An acidic patch lying beside a largely nonpolar loop sets a binder two different chemical tasks: accommodating a cluster of carboxylates, and fitting against small side chains and exposed backbone. That was the problem posed by this site on transcription elongation factor GreA from Chloroflexota. All structures and changes in binding described here were computed, not measured.

The target sequence was: MSEKVVQLTADGKKRLEAELHELITDKRQEVAERIQQAKAFGDISESGEYEDAKNEQAWVEGRIRELEQTLSHAQVIASNGNGDRSIVQLGATVTLVDESGEKEIYLLVSSPEANSRENRISDQSPIGAAVMGKRKGDKVAVSAPAGTIQFTIIGIE

The starting minibinder, 75 residues long, was: SRAELDREALRRAERLNKAVLFLGATPDKLTPEEMAVFDRFAAETRAARSKREMDAVARKLERPLERIFERFRAQ

Predicted structure:
């Protein structure tokens, strides 16, 4: 079964590639050395130190496989700029205003790049999905626990 | 005025909703007990006669709301 294409911004792909490189070139060997040192202590190797090192090894190898999978299916998208600004697409920065008049600015990204503290929202999130494919001036409604939020798209960049 | 309080109640409900949606806490993922906390927030904030009363609603529901947030942060 083929994996879905993962769309990333250029910066997002660069961050994942840097992480993969560090894991392969530095972390993998560091963990292997920890395991070998823990084994050299004999009785201590059954303690938390050896188990901790084995757990980190499993994490490092799992993360490497995950990053390789993501990057092998990655399609780089335009982060902003000369893209079609008439509709909301991945990589677009959207400006929304709610009914209370508050403005919010979000960068639409794929789920691996999402970070709410950096105002990067996933295209699969409730707000991201609602604005995807919409045009400047469109109104969108998002169902939420304390009622529906109404947004107007006032800018696409 | 009543109109100003209505706008403020809407603003507070919208801010709460945005926070929980960023955590992935959509209505379909909440238990009936958790949904009741949001229903109370919206209803009592809308019925409040001052911003001070709205603040009291938020303080009253802070612990129940934080427990819900913690559940979704742990995912």
């Amino acid at each position: 079964m083929s994996e879905k294409v993962v769309q990333l911004t250029a910066d997002g792909k660069k961050r994942l590639e840097a992480e993969l490189h560090e894991l392969i070139t530095d972390k993998r060997q560091e963990v292997a050395e920890r395991i070998q040192q823990a084994k050299a202590f004999g009785d201590i190797s059954e303690s938390g130190e050896y188990e901790d090192a084995k757990n980190e090894q499993a994490w490092v190898e799992g993360r490497i496989r995950e990053l390789e999978q993501t990057l092998s299916h990655a399609q780089v998208i335009a982060s902003n700029g000369n893209g079609d600004r008439s509709i909301v697409q991945l990589g677009a920065t959207v400006t929304l205003v709610d009914e209370s008049g508050e403005k919010e600015i979000y960068l639409l990204v794929s789920s691996p790049e999402a970070n709410s503290r950096e105002n990067r929202i996933s295209d699969q999130s409730p707000i991201g999905a609602a604005v995807m494919g919409k045009r400047k001036g469109d109104k969108v409604a998002v169902s939420a626990p304390a009622g529906t939020i109404q947004f107007t798209i006032i800018g696409i960049e | 005025s009543r109109a100003e309080l209505d706008r403020e109640a809407l603003r507070r409900a919208e801010r709460l909703n945005k926070a929980v949606l960023f955590l992935g806490a959509t209505p379909d993922k909440l238990t009936p007990e958790e949904m009741a906390v949001f229903d109370r927030f919206a209803a009592e904030t809308r019925a409040a006669r001052s911003k001070r009363e709205m603040d009291a609603v938020a303080r009253k529901l802070e612990r129940p709301l934080e427990r819900i947030f913690e559940r979704f942060r742990a995912q």

The binder's first helix ran across the target's acidic residues, from Asp98 to Glu104. The end of that helix, the following loop and the second helix gathered around the target loop bearing Pro145. Each mutant was made from, and compared with, the best design at that point, called the template.

Ala42→Asp, in the binder's second helix, was predicted to bind more weakly. The alanine had only grazed target Ala146, and the mutant could not be placed reliably on GreA. A carboxylate here would probably lose some hydration without finding a charged partner.

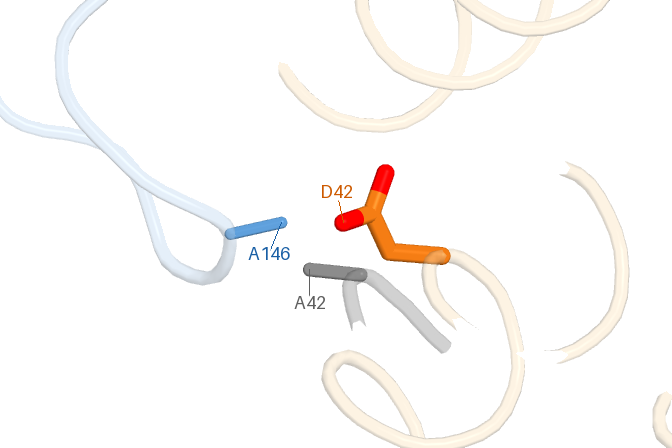
Ala42→Asp beside target Ala146, with the old side chain in gray, the new one in orange and the target in blue. Here and below, any dashes link polar atoms that lie close in one sampled model; the text follows the consensus of the predictions, so the two can differ.

With Glu14→Arg, in the first helix, predicted affinity fell. The glutamate had packed against target Asp98 and hydrogen-bonded to Ser100, while lying close to the like charges of Asp98 and Glu99. Charge alone would have favored arginine, yet no convincing complex emerged. Its long side chain may have been hard to fit.

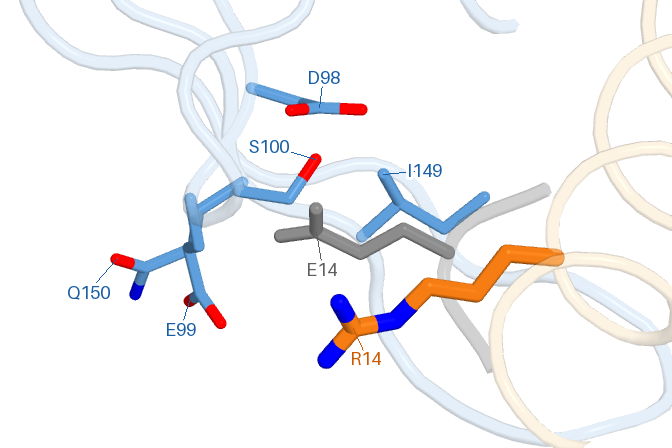
Glu14→Arg among target Asp98, Glu99, Ser100 and Ile149.

Leu10→Asp, a turn earlier on that helix, was expected to hurt. Leucine had rested against target Glu99, whereas the mutant had no dependable binding mode. The edit likely exchanged useful packing for repulsion between carboxylates.

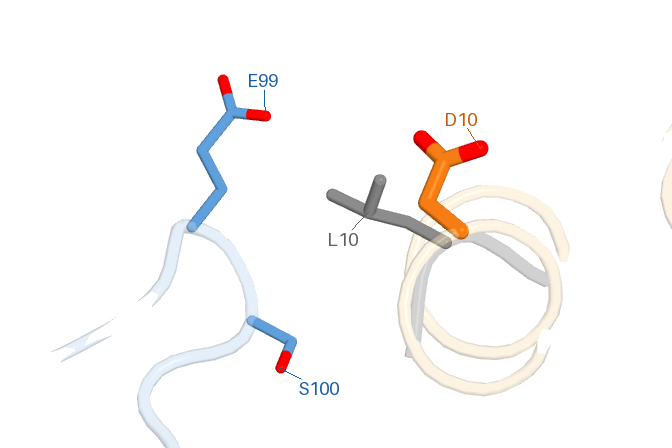
Leu10→Asp, overlaid on the template's pose, with target Glu99 and Ser100.

In the second helix, Phe38→Met was predicted to be deleterious. The phenyl ring had covered target Pro145 and Ala146, and without it the binder's position was uncertain. Aromatic faces pack well against proline, and a flexible methionine presumably offered a poorer surface.

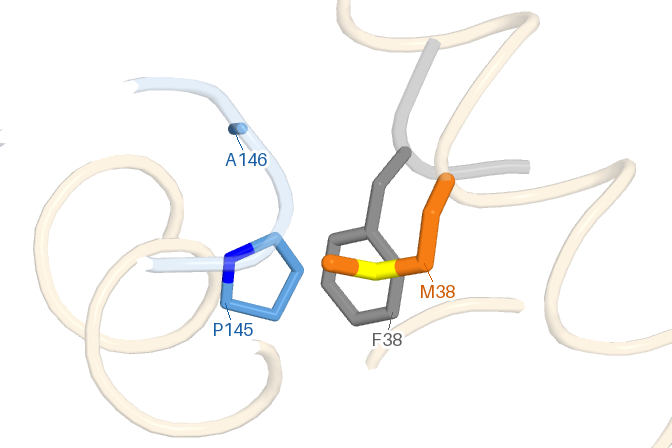
Phe38→Met, overlaid on the template's pose, with target Pro145 and Ala146.

The first-helix mutant Asn17→Ile was expected to be a weaker binder. Asparagine had nestled among target Ala144, Ala146 and Ile149, hydrogen-bonding to the backbone of Ala146 and Gly147. The mutant gave no trustworthy pose, but an isoleucine side chain cannot form hydrogen bonds and may have left that backbone unsatisfied.

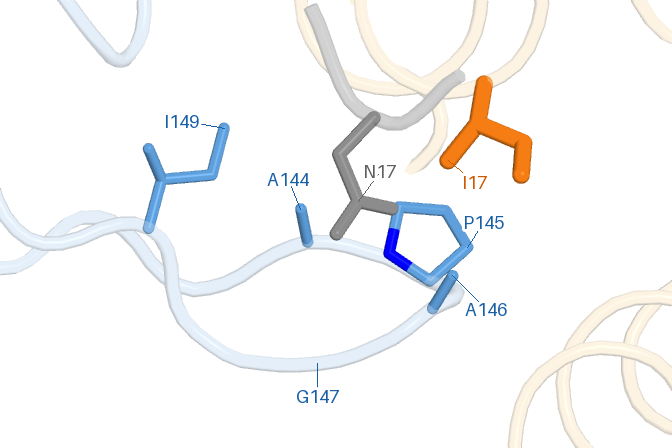
Asn17→Ile, overlaid on the template's pose, with target Ala144 through Gly147 and Ile149.

Thr26→Ile, in the binder's loop, lowered predicted affinity. Threonine had made only glancing contact with target Pro126, and the mutant's placement was unresolved. So marginal a contact did not explain the loss.

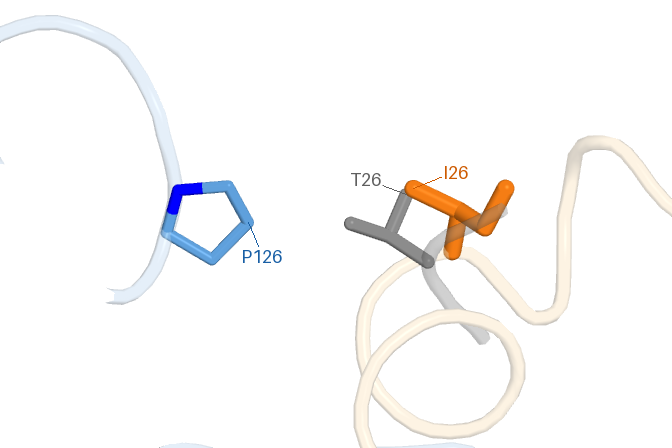
Thr26→Ile, overlaid on the template's pose, near target Pro126.

Asn17→Thr, back in the first helix, was predicted to bind more weakly. No secure complex was obtained, although threonine is polar. Its hydroxyl may not have reached the backbone of target Ala146 and Gly147 as the amide had. Threonine and isoleucine are also both β-branched, which could have disfavored the helix.

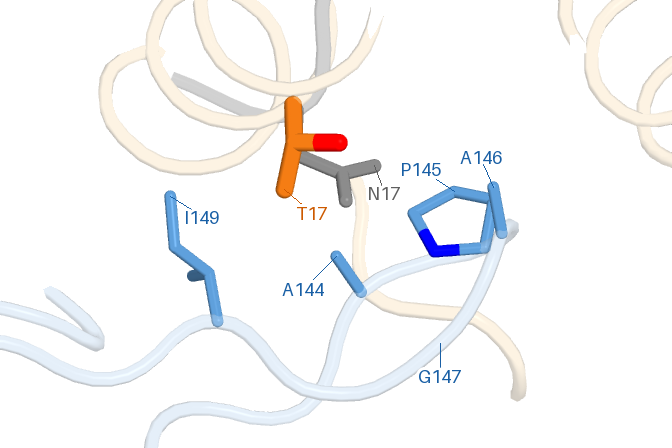
Asn17→Thr with target Ala144 through Gly147 and Ile149.

The edit Arg11→Lys, also in the first helix, was predicted to be deleterious. Arginine had lain against target Ser100 and Glu102, forming a salt bridge with the latter. Lysine kept the charge, but the binder no longer docked convincingly, suggesting that the reach or breadth of the guanidinium group mattered.

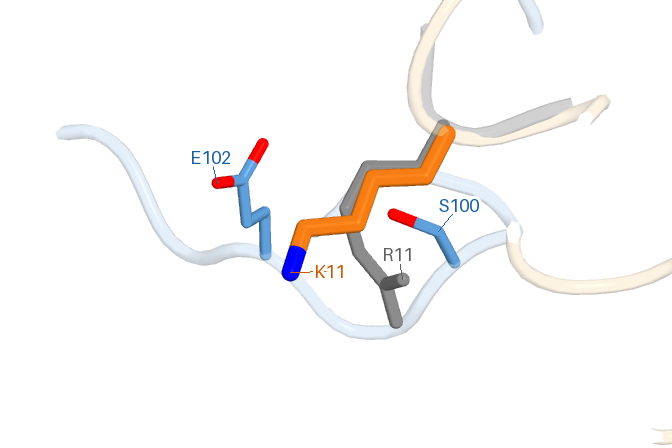
Arg11→Lys beside target Ser100 and Glu102.

Predicted affinity fell with Lys18→Tyr, farther along the same helix. Lysine had formed salt bridges with target Asp98, Glu102 and Glu104 while packing against Glu104 and Phe151. The mutant's pose was unreliable, plausibly because a bulky neutral ring could not replace a cation amid those acids.

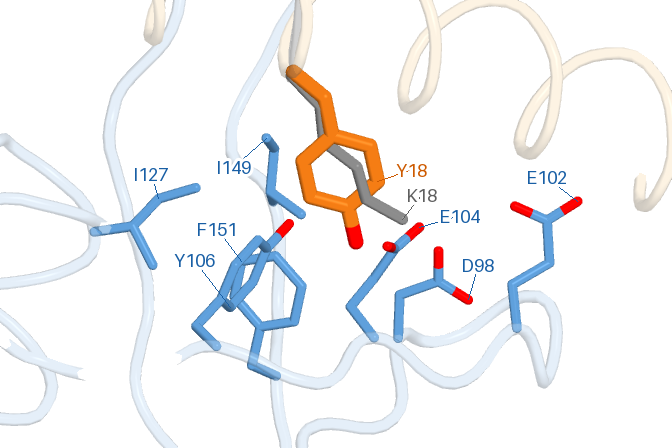
Lys18→Tyr, overlaid on the template's pose, with target Asp98, Glu102, Glu104 and Phe151.

Arg15→Tyr, in the first helix, was expected to hurt. This arginine had both packed and paired its charge with target Glu102. Tyrosine left the complex poorly defined, and loss of the salt bridge was the simplest interpretation.

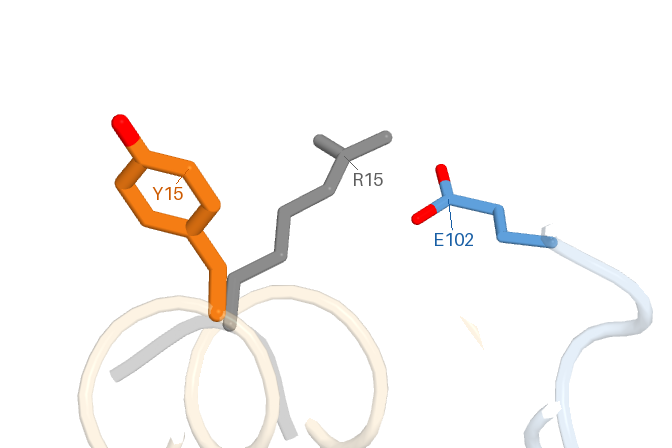
Arg15→Tyr beside target Glu102.

Val20→Ala, toward the end of the first helix, was predicted to bind more tightly. Both side chains packed against target Pro145, so the contacts did not account for the gain. Alanine's greater helix propensity, or an easier fit against the proline, may have contributed. This mutant became the template.

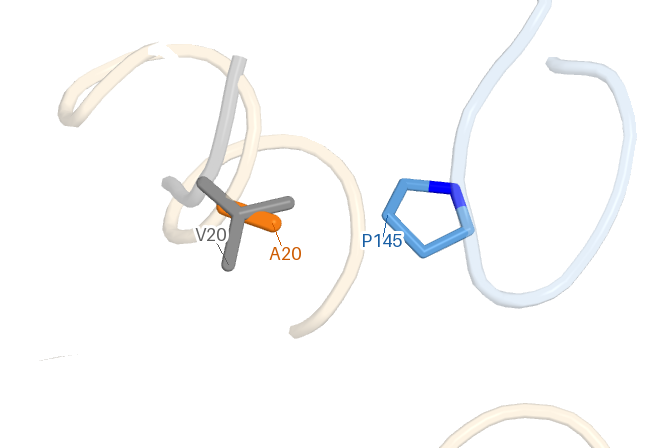
Val20→Ala beside target Pro145.

On that background, Met35→Val in the second helix was expected to give a much weaker binder. Methionine had reached target Pro145, while the valine mutant found no well-defined position. A short, branched side chain probably could not span the same distance.

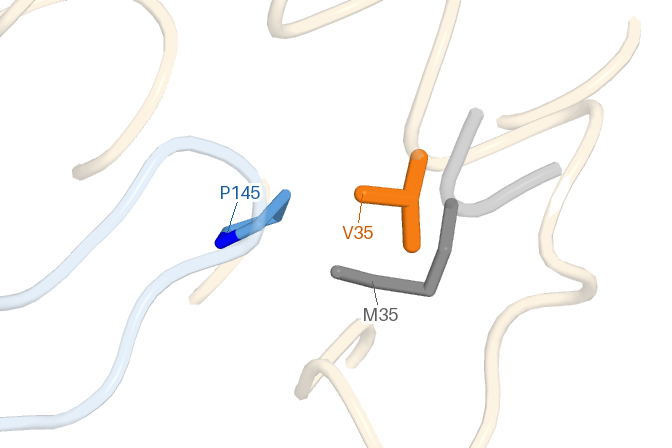
Met35→Val beside target Pro145.

Leu30→Arg, in the binder's loop, made predicted affinity fall sharply. Leucine had formed part of the nonpolar surface around target Pro145, and the mutant could not be docked with any certainty. The proline offered nothing to compensate a charge, which likely made arginine costly to accommodate.

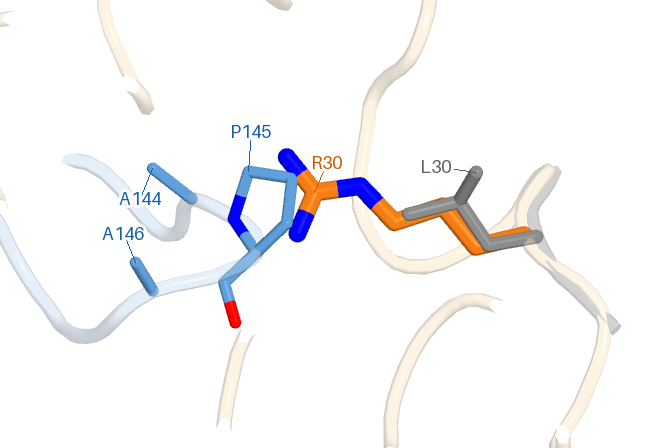
Leu30→Arg, overlaid on the template's pose, with target Ala144, Pro145 and Ala146.

Phe22→Met, at the end of the first helix, was predicted to be strongly beneficial. In the template, phenylalanine had packed only against target Ser116, although in the starting design it had also met Tyr106 and Ile121. Methionine engaged that whole patch and added a backbone hydrogen bond to Ser116. Its flexible chain may have followed the surface better than a rigid ring. The edit was carried forward with Ala20.

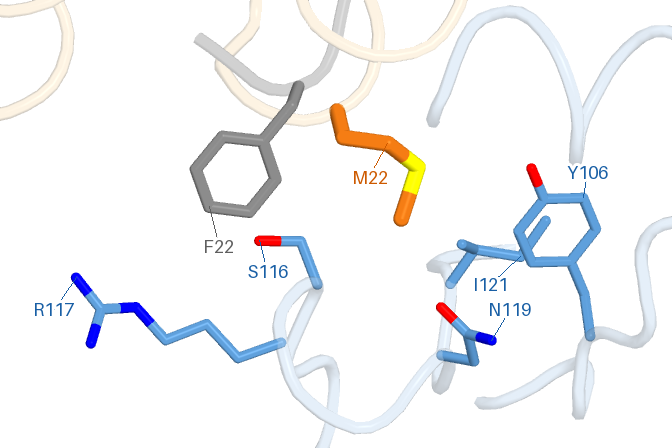
Phe22→Met among target Tyr106, Ser116 and Ile121.

The first-helix mutant Leu10→Ser was predicted to bind far more weakly. Leucine had leaned on target Glu99, but serine made no lasting contact. Elsewhere, binder Arg11 lost its packing and salt bridge with target Glu102, and binder Glu14 lost a hydrogen bond to the Glu99 backbone, while binder Lys18 gained packing against Asp98. Together with the aspartate mutant, this suggested that leucine's nonpolar bulk helped seat this stretch of helix.

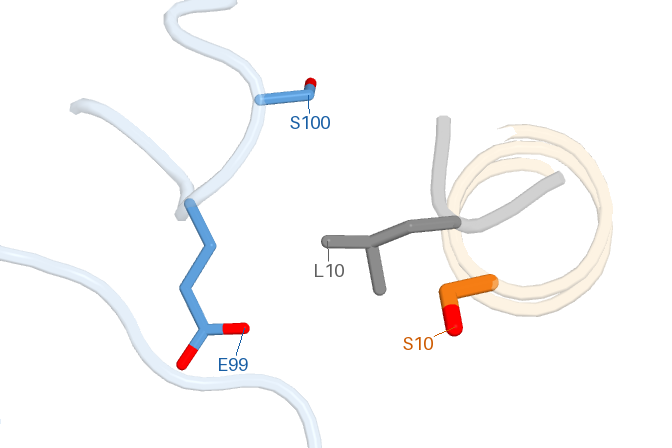
Leu10→Ser beside target Glu99 and Ser100.

With Glu14→Asn, in the first helix, predicted affinity rose. Glutamate had hydrogen-bonded to target Ser100 and to the backbone of Glu99 and Ser100, but had crowded the negative charges of Asp98 and Glu99. Asparagine hydrogen-bonded to those acidic residues and packed against Asp98 and Ile149, although binder Leu21 lost contact with target Val142. A compact neutral amide probably relieved the repulsion without the bulk of arginine. The edit joined the template.

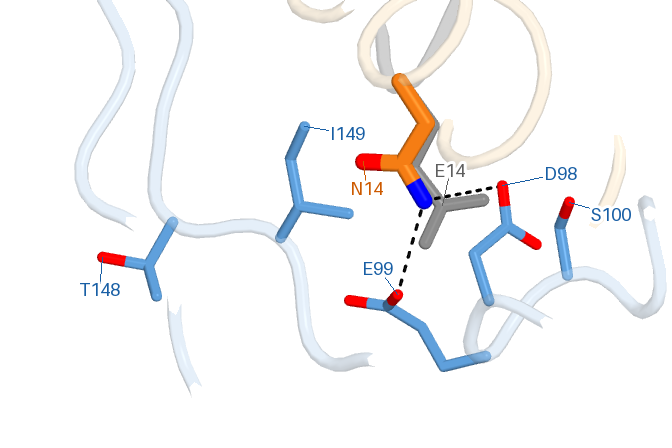
Glu14→Asn among target Asp98, Glu99, Ser100 and Ile149.

Ala25→Val, in the binder's loop, was predicted to be neutral. Both residues merely brushed target Pro145, so the added methyl groups apparently found little to pack against. The template kept its alanine.

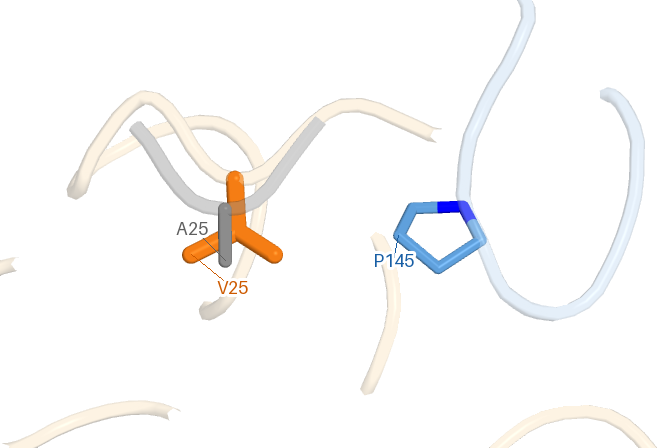
Ala25→Val near target Pro145.

The best design overall combined Glu14→Asn, Val20→Ala and Phe22→Met. It was predicted to bind far more tightly than the starting design, and its interface was modelled with confidence.

Its sequence was: SRAELDREALRRANRLNKAALMLGATPDKLTPEEMAVFDRFAAETRAARSKREMDAVARKLERPLERIFERFRAQ

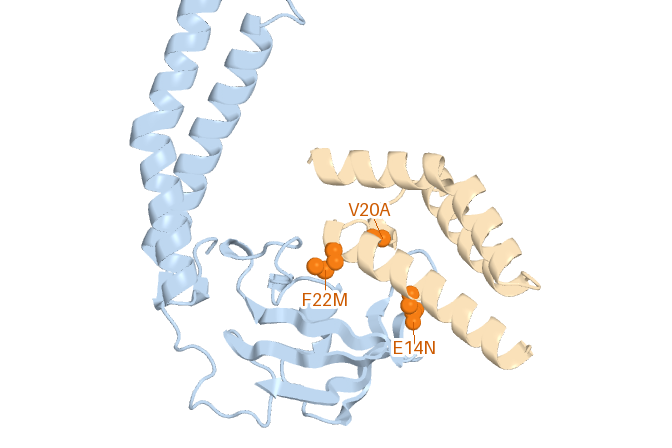
The final complex, with GreA in pale blue, the binder in pale orange and the side chains changed from the start as orange spheres.

Along the target's acidic patch, the predictions favored a particular arrangement of cations and neutral groups. In the final model, binder Arg11 paired with target Glu102, binder Arg15 packed against that same glutamate, and binder Lys18 bridged target Asp98 and Glu104. Position 14 preferred a small amide to either glutamate or arginine, and position 10 preferred leucine, lying against target Glu99 and Ser100.

Around target Pro145, they favored a nonpolar enclosure built from a small Ala20 and the larger Leu30, Met35 and Phe38, with binder Asn17 hydrogen-bonding to the target loop's backbone. Binder Leu21 and Pro27 also packed nearby but were never varied. Against target Tyr106, Ser116 and Ile121, a flexible methionine at position 22 was preferred to phenylalanine, the reverse of the preference at position 38.

The predictions argued against aspartate at binder positions 10 and 42, tyrosine in place of the cations at 15 and 18, lysine at 11, β-branched residues at 17, and isoleucine at 26. The largest predicted losses, each relative to its own template, came from serine at 10, arginine at 30 and valine at 35, all of which replaced a sizeable nonpolar side chain that had packed against GreA.